Side-chain swaps in a minibinder against a YkgJ family cysteine cluster protein

A loop tyrosine, with an aromatic face for packing and a hydroxyl for hydrogen bonding, is the most distinctive residue of this site. It belongs to a YkgJ family cysteine cluster protein from Euryarchaeota, and the sequence used may be just one domain of it.

Target sequence: MSRRESFKMAAFECTLCGKCCMHAGAELIEVEKRLTSRDYLCRQKIVGGTFRARVEERFLDIFSETSENDAHPSWCPFLRSHPEEEGKYVCTIHDSRPSVCRTYICCSMRIFAGDGREVGKVKGRRSLVTEDAALRRCWEESVAPLGTDNDVAWRSEVIAILGRAGYGVEAYE

The starting design, a helical minibinder of 79 residues: QSDMDRLRDLTERMRNAKSEEEMMNARYQFYDVFELSKISIAELKALFQEESKKIKSPEVLEKVKAAFQKATLQKLVNQ

Backbone model:
Amino acid sequence: MSRRESFKMAAFECTLCGKCCMHAGAELIEVEKRLTSRDYLCRQKIVGGTFRARVEERFLDIFSETSENDAHPSWCPFLRSHPEEEGKYVCTIHDSRPSVCRTYICCSMRIFAGDGREVGKVKGRRSLVTEDAALRRCWEESVAPLGTDNDVAWRSEVIAILGRAGYGVEAYE
Amino acid sequence: QSDMDRLRDLTERMRNAKSEEEMMNARYQFYDVFELSKISIAELKALFQEESKKIKSPEVLEKVKAAFQKATLQKLVNQ
């Protein structure tokens, strides 16, 4: 049995890297007004509509510290550095986040070495992101030559190629 | 054909998709066209407002809405 089911659609789970909330957050969410100490009326900026954001009690202390967030105009106003894990970030309204944040999948695939370590990802339509030289070479030799315009077929072939080379693949939407 | 016309055509393809394969292929091309284009986020918002009026099915509307939101996120994150 493969260490990862390379042919099965996986459920996406955020890794708390913060990147999407940092680069896109202010274009997705606007705070319209404070309703209570924890509750805010917000607007989804791309497709319209309002929602109620509630800052989770466990995050109230870090939410009240605004200096880092204020320094980055592009950040979601609810994003904060994780209080304990360096390089991680938290959504202080995670339980009440709007549909765009509930459904967003920041990469189409994650690629794992035989030991389970993530060694790359596919972002956008077909772009490999990796610092692993072996994965880069496998991609250039076997994936890059694929010529199909059918993205569903392309994704299936990529999963098969990487599986044969010993990688695990989590494919998302 | 302009990038805006391509996005309109791809939105029509998403609206009229008869299978998950057709929907996914249209969505991936939509993300790519918008990401590589010089079309502003404001222009994409205007396109969504225009196109959403043509969609009667709530289920189709949610799929198209998700595509527009993801295209925006993807472009911003990849800058």
């Amino acid at each position: 049995m493969s260490r990862r089911e390379s042919f099965k659609m996986a459920a996406f789970e955020c890794t708390l890297c913060g990147k999407c909330c940092m680069h896109a957050g202010a274009e997705l969410i606007e705070v319209e007004k404070r309703l209570t100490s924890r509750d805010y009326l917000c607007r989804q900026k791309i497709v319209g509509g309002t929602f109620r954001a509630r800052v989770e009690e466990r995050f109230l202390d870090i939410f009240s510290e605004t200096s880092e967030n204020d320094a980055h105009p592009s950040w979601c106003p609810f994003l904060r550095s994780h209080p304990e894990e360096e390089g991680k970030y938290v959504c202080t309204i995670h339980d009440s986040r709007p549909s765009v944040c509930r459904t967003y999948i920041c990469c189409s695939m994650r690629i794992f070495a035989g030991d389970g370590r993530e060694v790359g990802k596919v972002k956008g339509r077909r772009s490999l992101v990796t610092e692993d030289a072996a994965l880069r070479r496998c991609w250039e030799e076997s994936v890059a030559p694929l010529g199909t315009d059918n993205d569903v077929a392309w994704r299936s072939e990529v999963i098969a190629i990487l599986g044969r080379a010993g990688y695990g693949v989590e494919a998302y939407e | 054909q302009s990038d805006m016309d391509r996005l309109r055509d791809l939105t029509e393809r998403m609206r009229n998709a008869k299978s998950e394969e057709e929907m996914m292929n249209a969505r991936y091309q939509f993300y790519d066209v918008f990401e590589l284009s010089k079309i502003s986020i404001a222009e994409l918002k205007a396109l969504f407002q225009e196109e959403s009026k043509k969609i009667k099915s709530p289920e189709v509307l949610e799929k198209v809405k998700a595509a527009f939101q993801k295209a925006t996120l993807q472009k911003l994150v990849n800058q």

All structures and binding outcomes here were predicted computationally, and none was measured in an assay. Each candidate was built on and compared with the baseline, meaning the best design up to that point. Swapped positions always belong to the binder.

1. Y to R at position 31 and K to L at position 70 gave a large predicted gain. On helix 2, Y31 had lacked a stable partner, whereas arginine formed a salt bridge with target E173, displacing binder R27 from that role, despite lying near the positive target R155. On helix 4, K70 had rested against the loop tyrosine, target Y104, and hydrogen bonded to the backbone of target I105. Leucine gave up that bond but covered both Y104 and target V100, plausibly a better match for a nonpolar patch. Neither swap was tested alone, and both entered the baseline.

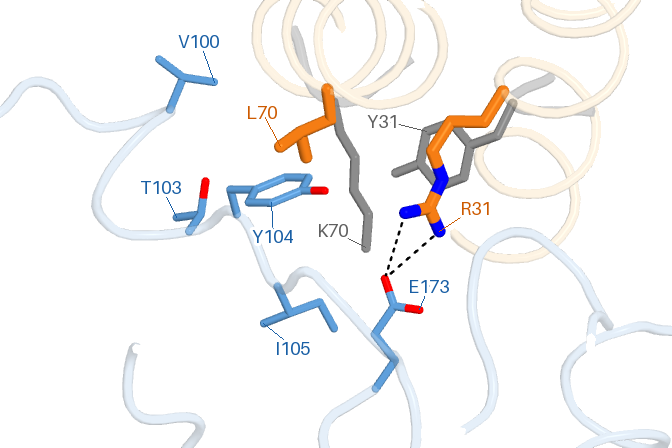
Y to R at position 31 and K to L at position 70, with old side chains in gray, new ones in orange, and target V100, T103, Y104, I105 and E173 in blue. Only one of the repeated predictions is pictured each time, with dashes for its possible hydrogen bonds; some don't hold up in repeat predictions, and the text doesn't count them.

2. With T to A at position 72, the ranking stayed about the same. Threonine on helix 4 had touched target L28 and I46, and the smaller alanine reached only I46. The hydroxyl and the L28 contact apparently mattered little. The baseline kept threonine.

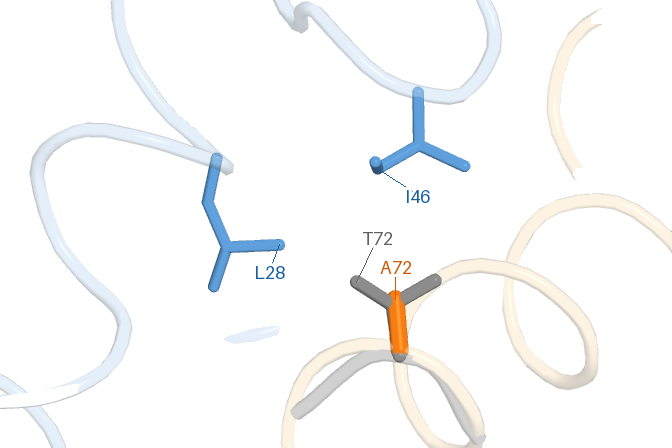
T to A at position 72, beside target L28 and I46.

3. The candidate with L to T at position 76 was predicted to bind worse and was dropped. Leucine on helix 4 had lain against target A24 and E27, while threonine met H23 and A24. A short, polar, branched side chain probably covers this helical surface of the target less well.

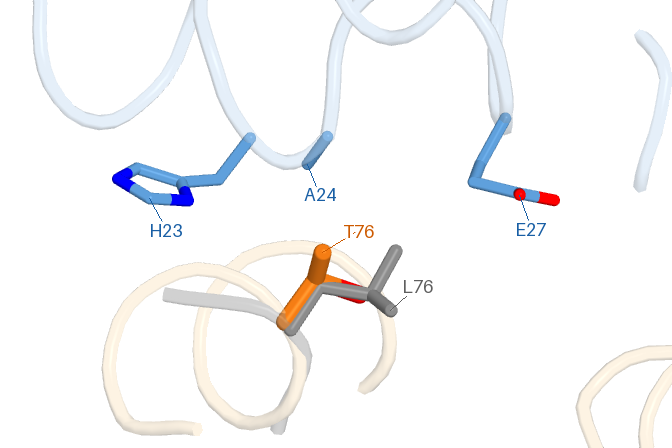
L to T at position 76, with target H23, A24 and E27.

4. Pairing E to N at position 21 with K to L at position 65 made a poorer predicted binder. E21 on helix 2 had hydrogen bonded to target N150 and touched V152. Asparagine held neither, and binder N25 also lost its hydrogen bonds to that stretch. On helix 4, K65 had leaned on target V47, but leucine only grazed I46 and V47. Either swap could have caused the loss, and neither was kept.

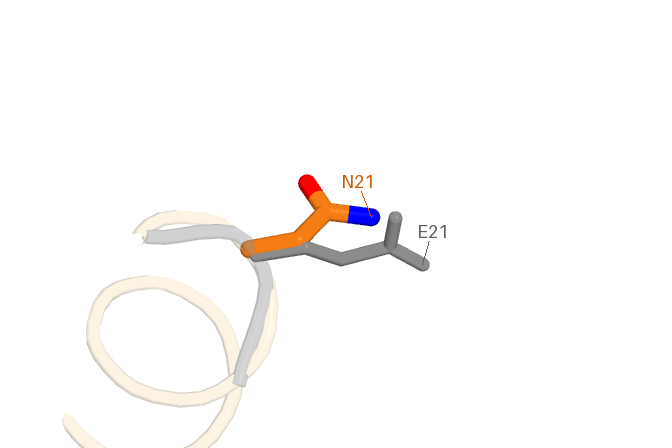
E to N at position 21, with the old binder overlaid on the new pose and no target residue near enough to draw.

5. N to E at position 25 plus F to K at position 48 ranked far lower, leaving the baseline unchanged. N25 on helix 2 had hydrogen bonded to target N150 and the backbone of D151 and V152. Glutamate, which lacks the amide donor and may be repelled by D151, found no lasting partner, and binder E21 lost its hold too. On helix 3, the F48 ring against target V47 gave way to a lysine bonded to the backbone of I46. Lost hydrophobic cover and lost hydrogen bonds are both plausible causes.

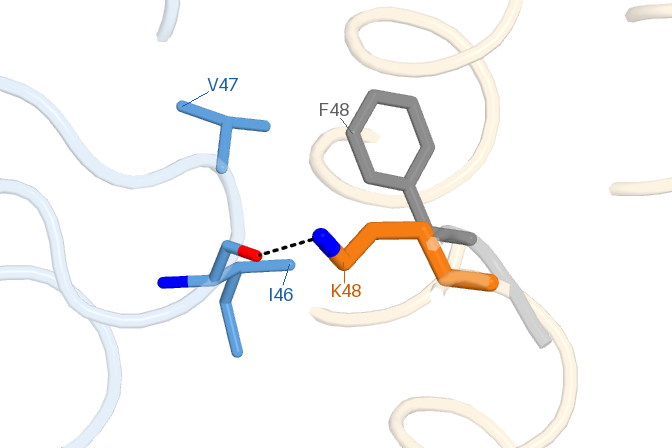
F to K at position 48, near target I46 and V47.

6. Y to N at position 28, together with T to A at position 72, was predicted to bind better, and both swaps joined the baseline. Y28 on helix 2 had contacted target D151, R155 and E173, with a hydrogen bond to R155, whereas asparagine merely brushed E173. Alanine again kept target I46 and lost L28. Since it had been neutral alone, position 28 probably drove the gain, though the contacts do not readily explain why. Binder E21 and N25 lost their bonds to target N150, and binder D32 approached the like-charged target D151. Binder L36 and Q69 did reach target R125 and Q44, respectively, so removing the ring may have let the binder settle differently.

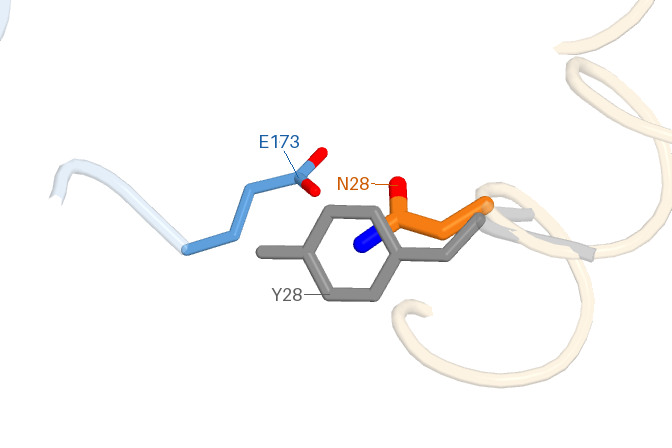
Y to N at position 28, with target E173 and the old binder overlaid on the new pose.

7. A candidate carrying E to D at position 35 and K to I at position 65 showed a predicted loss and was set aside. E35 on helix 2 had skimmed target G124 and R125, and the shorter aspartate skimmed only G124. Isoleucine sat on target V47 as lysine had. Binder Q69 stopped packing against target Q44, but other contacts appeared, so the cause is unclear.

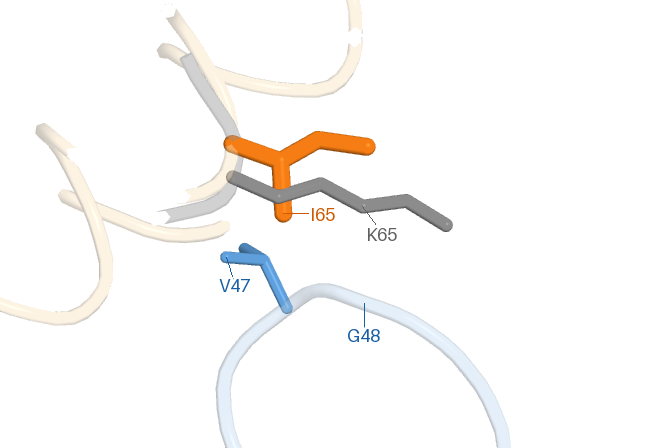
K to I at position 65, beside target V47 and G48.

8. V to E at position 77 produced a better predicted binder, which became the baseline. Near the end of helix 4, valine had touched only target C20. Glutamate lay along target K19, C20 and Y104, hydrogen bonded to Y104 and formed a salt bridge with K123. Binder L73 also gained contact with target C20 and A24. Glutamate seems to suit this spot because its methylenes can pack while its carboxylate reaches both a donor and a positive charge.

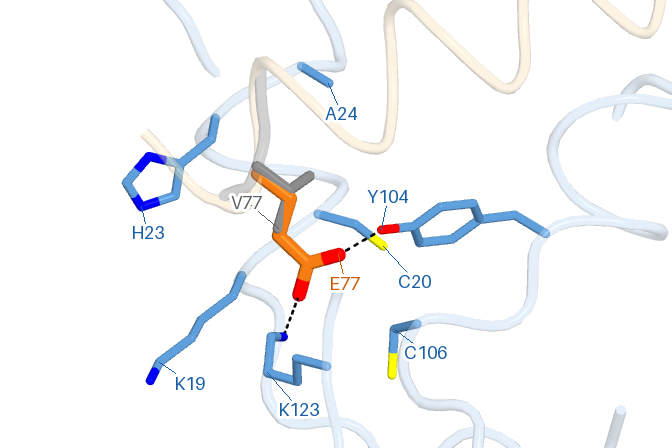
V to E at position 77, among target residues including K19, C20, Y104 and K123.

9. Swapping Q to F at position 69 lowered the ranking, so glutamine stayed. From helix 4, it had hydrogen bonded to target Q44 and touched V47 and V100. The ring instead lay against target L28, V100, C101 and Y104, while binder L70 lost target V100 and T103 and binder A72 lost target I46. The added bulk probably crowded its neighbors as well as costing a polar bond.

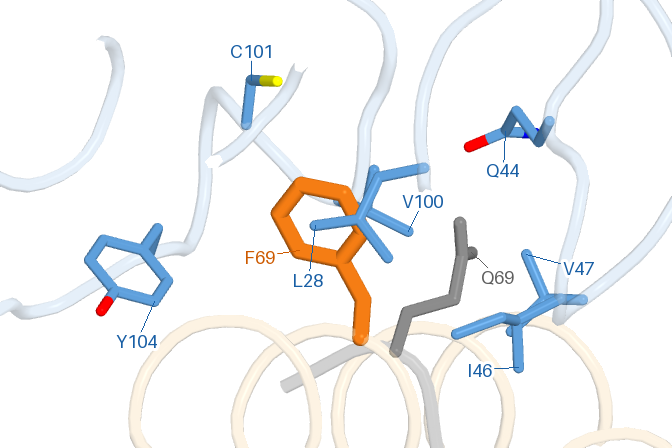
Q to F at position 69, with target residues including L28, Q44, V47, V100 and Y104.

10. L to K at position 76 with E to V at position 77 was predicted to bind far worse and was discarded. Lysine retained leucine's contacts with target A24 and E27 and added a salt bridge to E27. Valine fell back to target C20 alone, without the bonds to Y104 and K123. Reversing candidate 8 likely explains part of the loss, and its size suggests that lysine hurt too, despite the new charge pair.

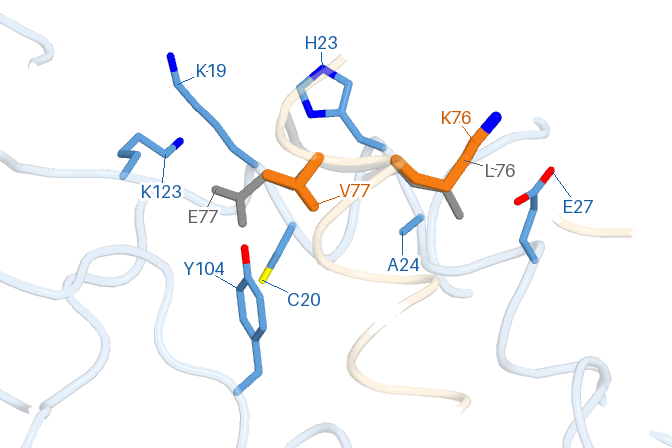
L to K at position 76 and E to V at position 77, near target C20, A24, E27, Y104 and K123.

11. Q to L at position 74 and E to Y at position 77 brought a large predicted loss, and neither was retained. On helix 4, Q74 had only glanced off target Y104 and G124, and leucine settled against G124. Tyrosine contacted target K19, C20, C106 and K123 but made neither of glutamate's polar bonds. Packing alone seems a poor substitute there, although position 74 may share the blame.

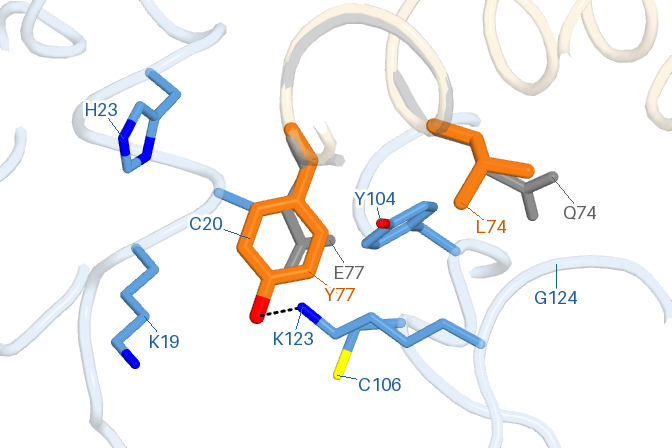
Q to L at position 74 and E to Y at position 77, near target K19, C20, Y104, C106, K123 and G124.

12. Combining K to W at position 45 with L to T at position 76 gave a far poorer predicted binder. In the baseline, which stood, K45 on helix 3 lay against target I46, and L76 against target A24 and E27. The candidate could not be placed reliably on the target, so there were no new contacts to interpret. Threonine had already been unfavorable alone, and the bulky tryptophan may have compounded that.

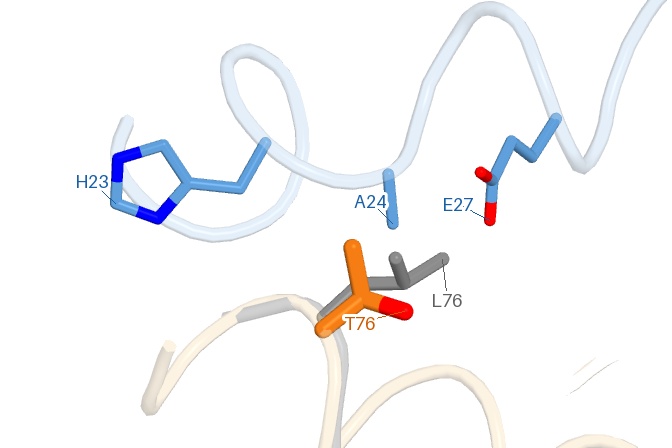
L to T at position 76, shown with target H23, A24 and E27.

13. R to M at position 31 and K to M at position 65 left predicted binding about level and were not adopted. M31 lost arginine's salt bridge to target E173 and found no replacement, while M65 preserved the contact with target V47. The bridge therefore looked dispensable in this baseline, unless the two swaps offset each other.

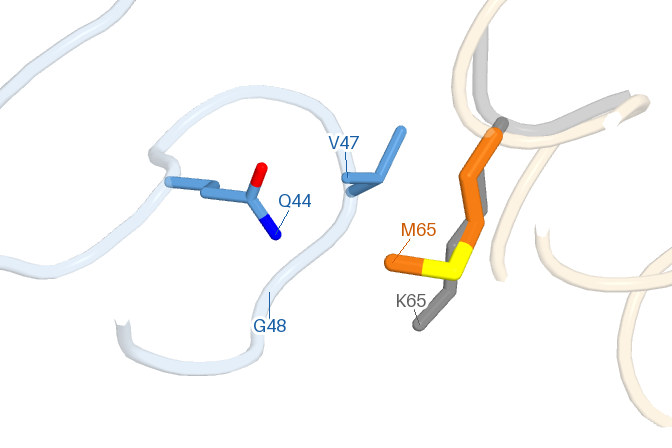
K to M at position 65, with target Q44, V47 and G48.

14. R to M at position 27 made no real difference to the ranking, and arginine stayed. This helix 2 residue had only a marginal contact with target T103, and methionine had no consistent one. Binder L70 also lost T103, which suggests that neither contact was important.

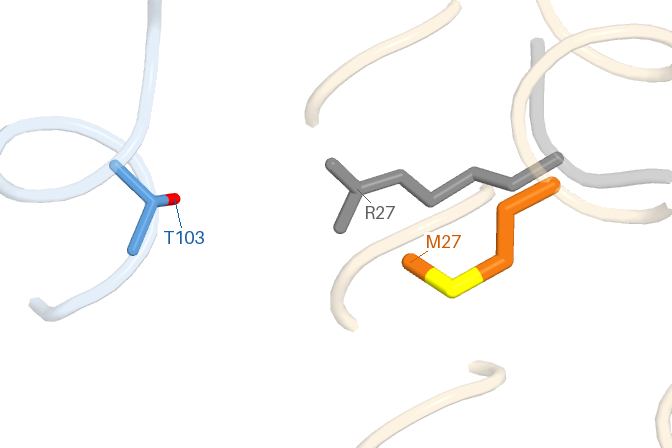
R to M at position 27, with target T103.

15. With K to I at position 65 and E to M at position 77, the candidate ranked far lower and was rejected. Isoleucine only grazed target V47 and G48, where lysine had packed against V47. Methionine touched target C20 and H23 but lost the bonds to Y104 and K123, and binder L73 slipped off target C20 and A24. This fits a need for the carboxylate, though isoleucine had also appeared in an earlier loss.

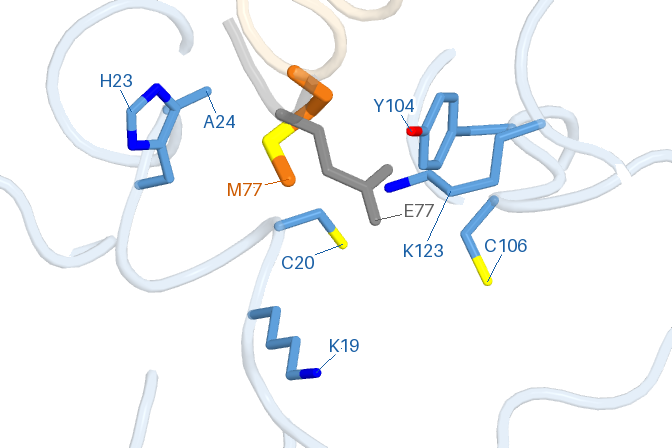
E to M at position 77, among target residues including C20, H23, Y104 and K123.

The best design overall was candidate 8, which ranked far higher than the start and had a confidently predicted interface. It carried Y to N at position 28, Y to R at position 31, K to L at position 70, T to A at position 72 and V to E at position 77.

Final sequence: QSDMDRLRDLTERMRNAKSEEEMMNARNQFRDVFELSKISIAELKALFQEESKKIKSPEVLEKVKAAFQLAALQKLENQ

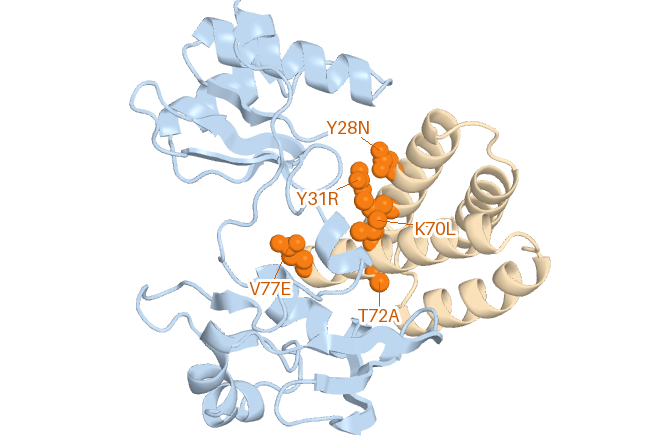
The whole final complex, with the target in pale blue, the binder in pale orange and side chains that differ from the start as orange spheres.

Against this target, the predictions favor an interface carried mainly by binder helix 4. The clearest preference is glutamate at position 77, reaching target Y104 and K123. Leucines at 70, 73 and 76 cover the surface around target V100, Y104, L28 and A24, glutamine at 69 bonds to target Q44, and a small residue suffices at 72. Binder K45, F48 and K65 lie against target I46 and V47, although swaps there were only tested in pairs. Helix 2 appears to prefer asparagine over tyrosine at 28, while the arginines at 27 and probably 31 are replaceable.

The predictions disfavor valine at 77, phenylalanine at 69 and threonine at 76. Paired swaps also argue, less directly, against tyrosine or methionine at 77, lysine at 48 or 76, and leucine or isoleucine at 65. An added ring or salt bridge did not rescue predicted binding when well-matched contacts were lost alongside it.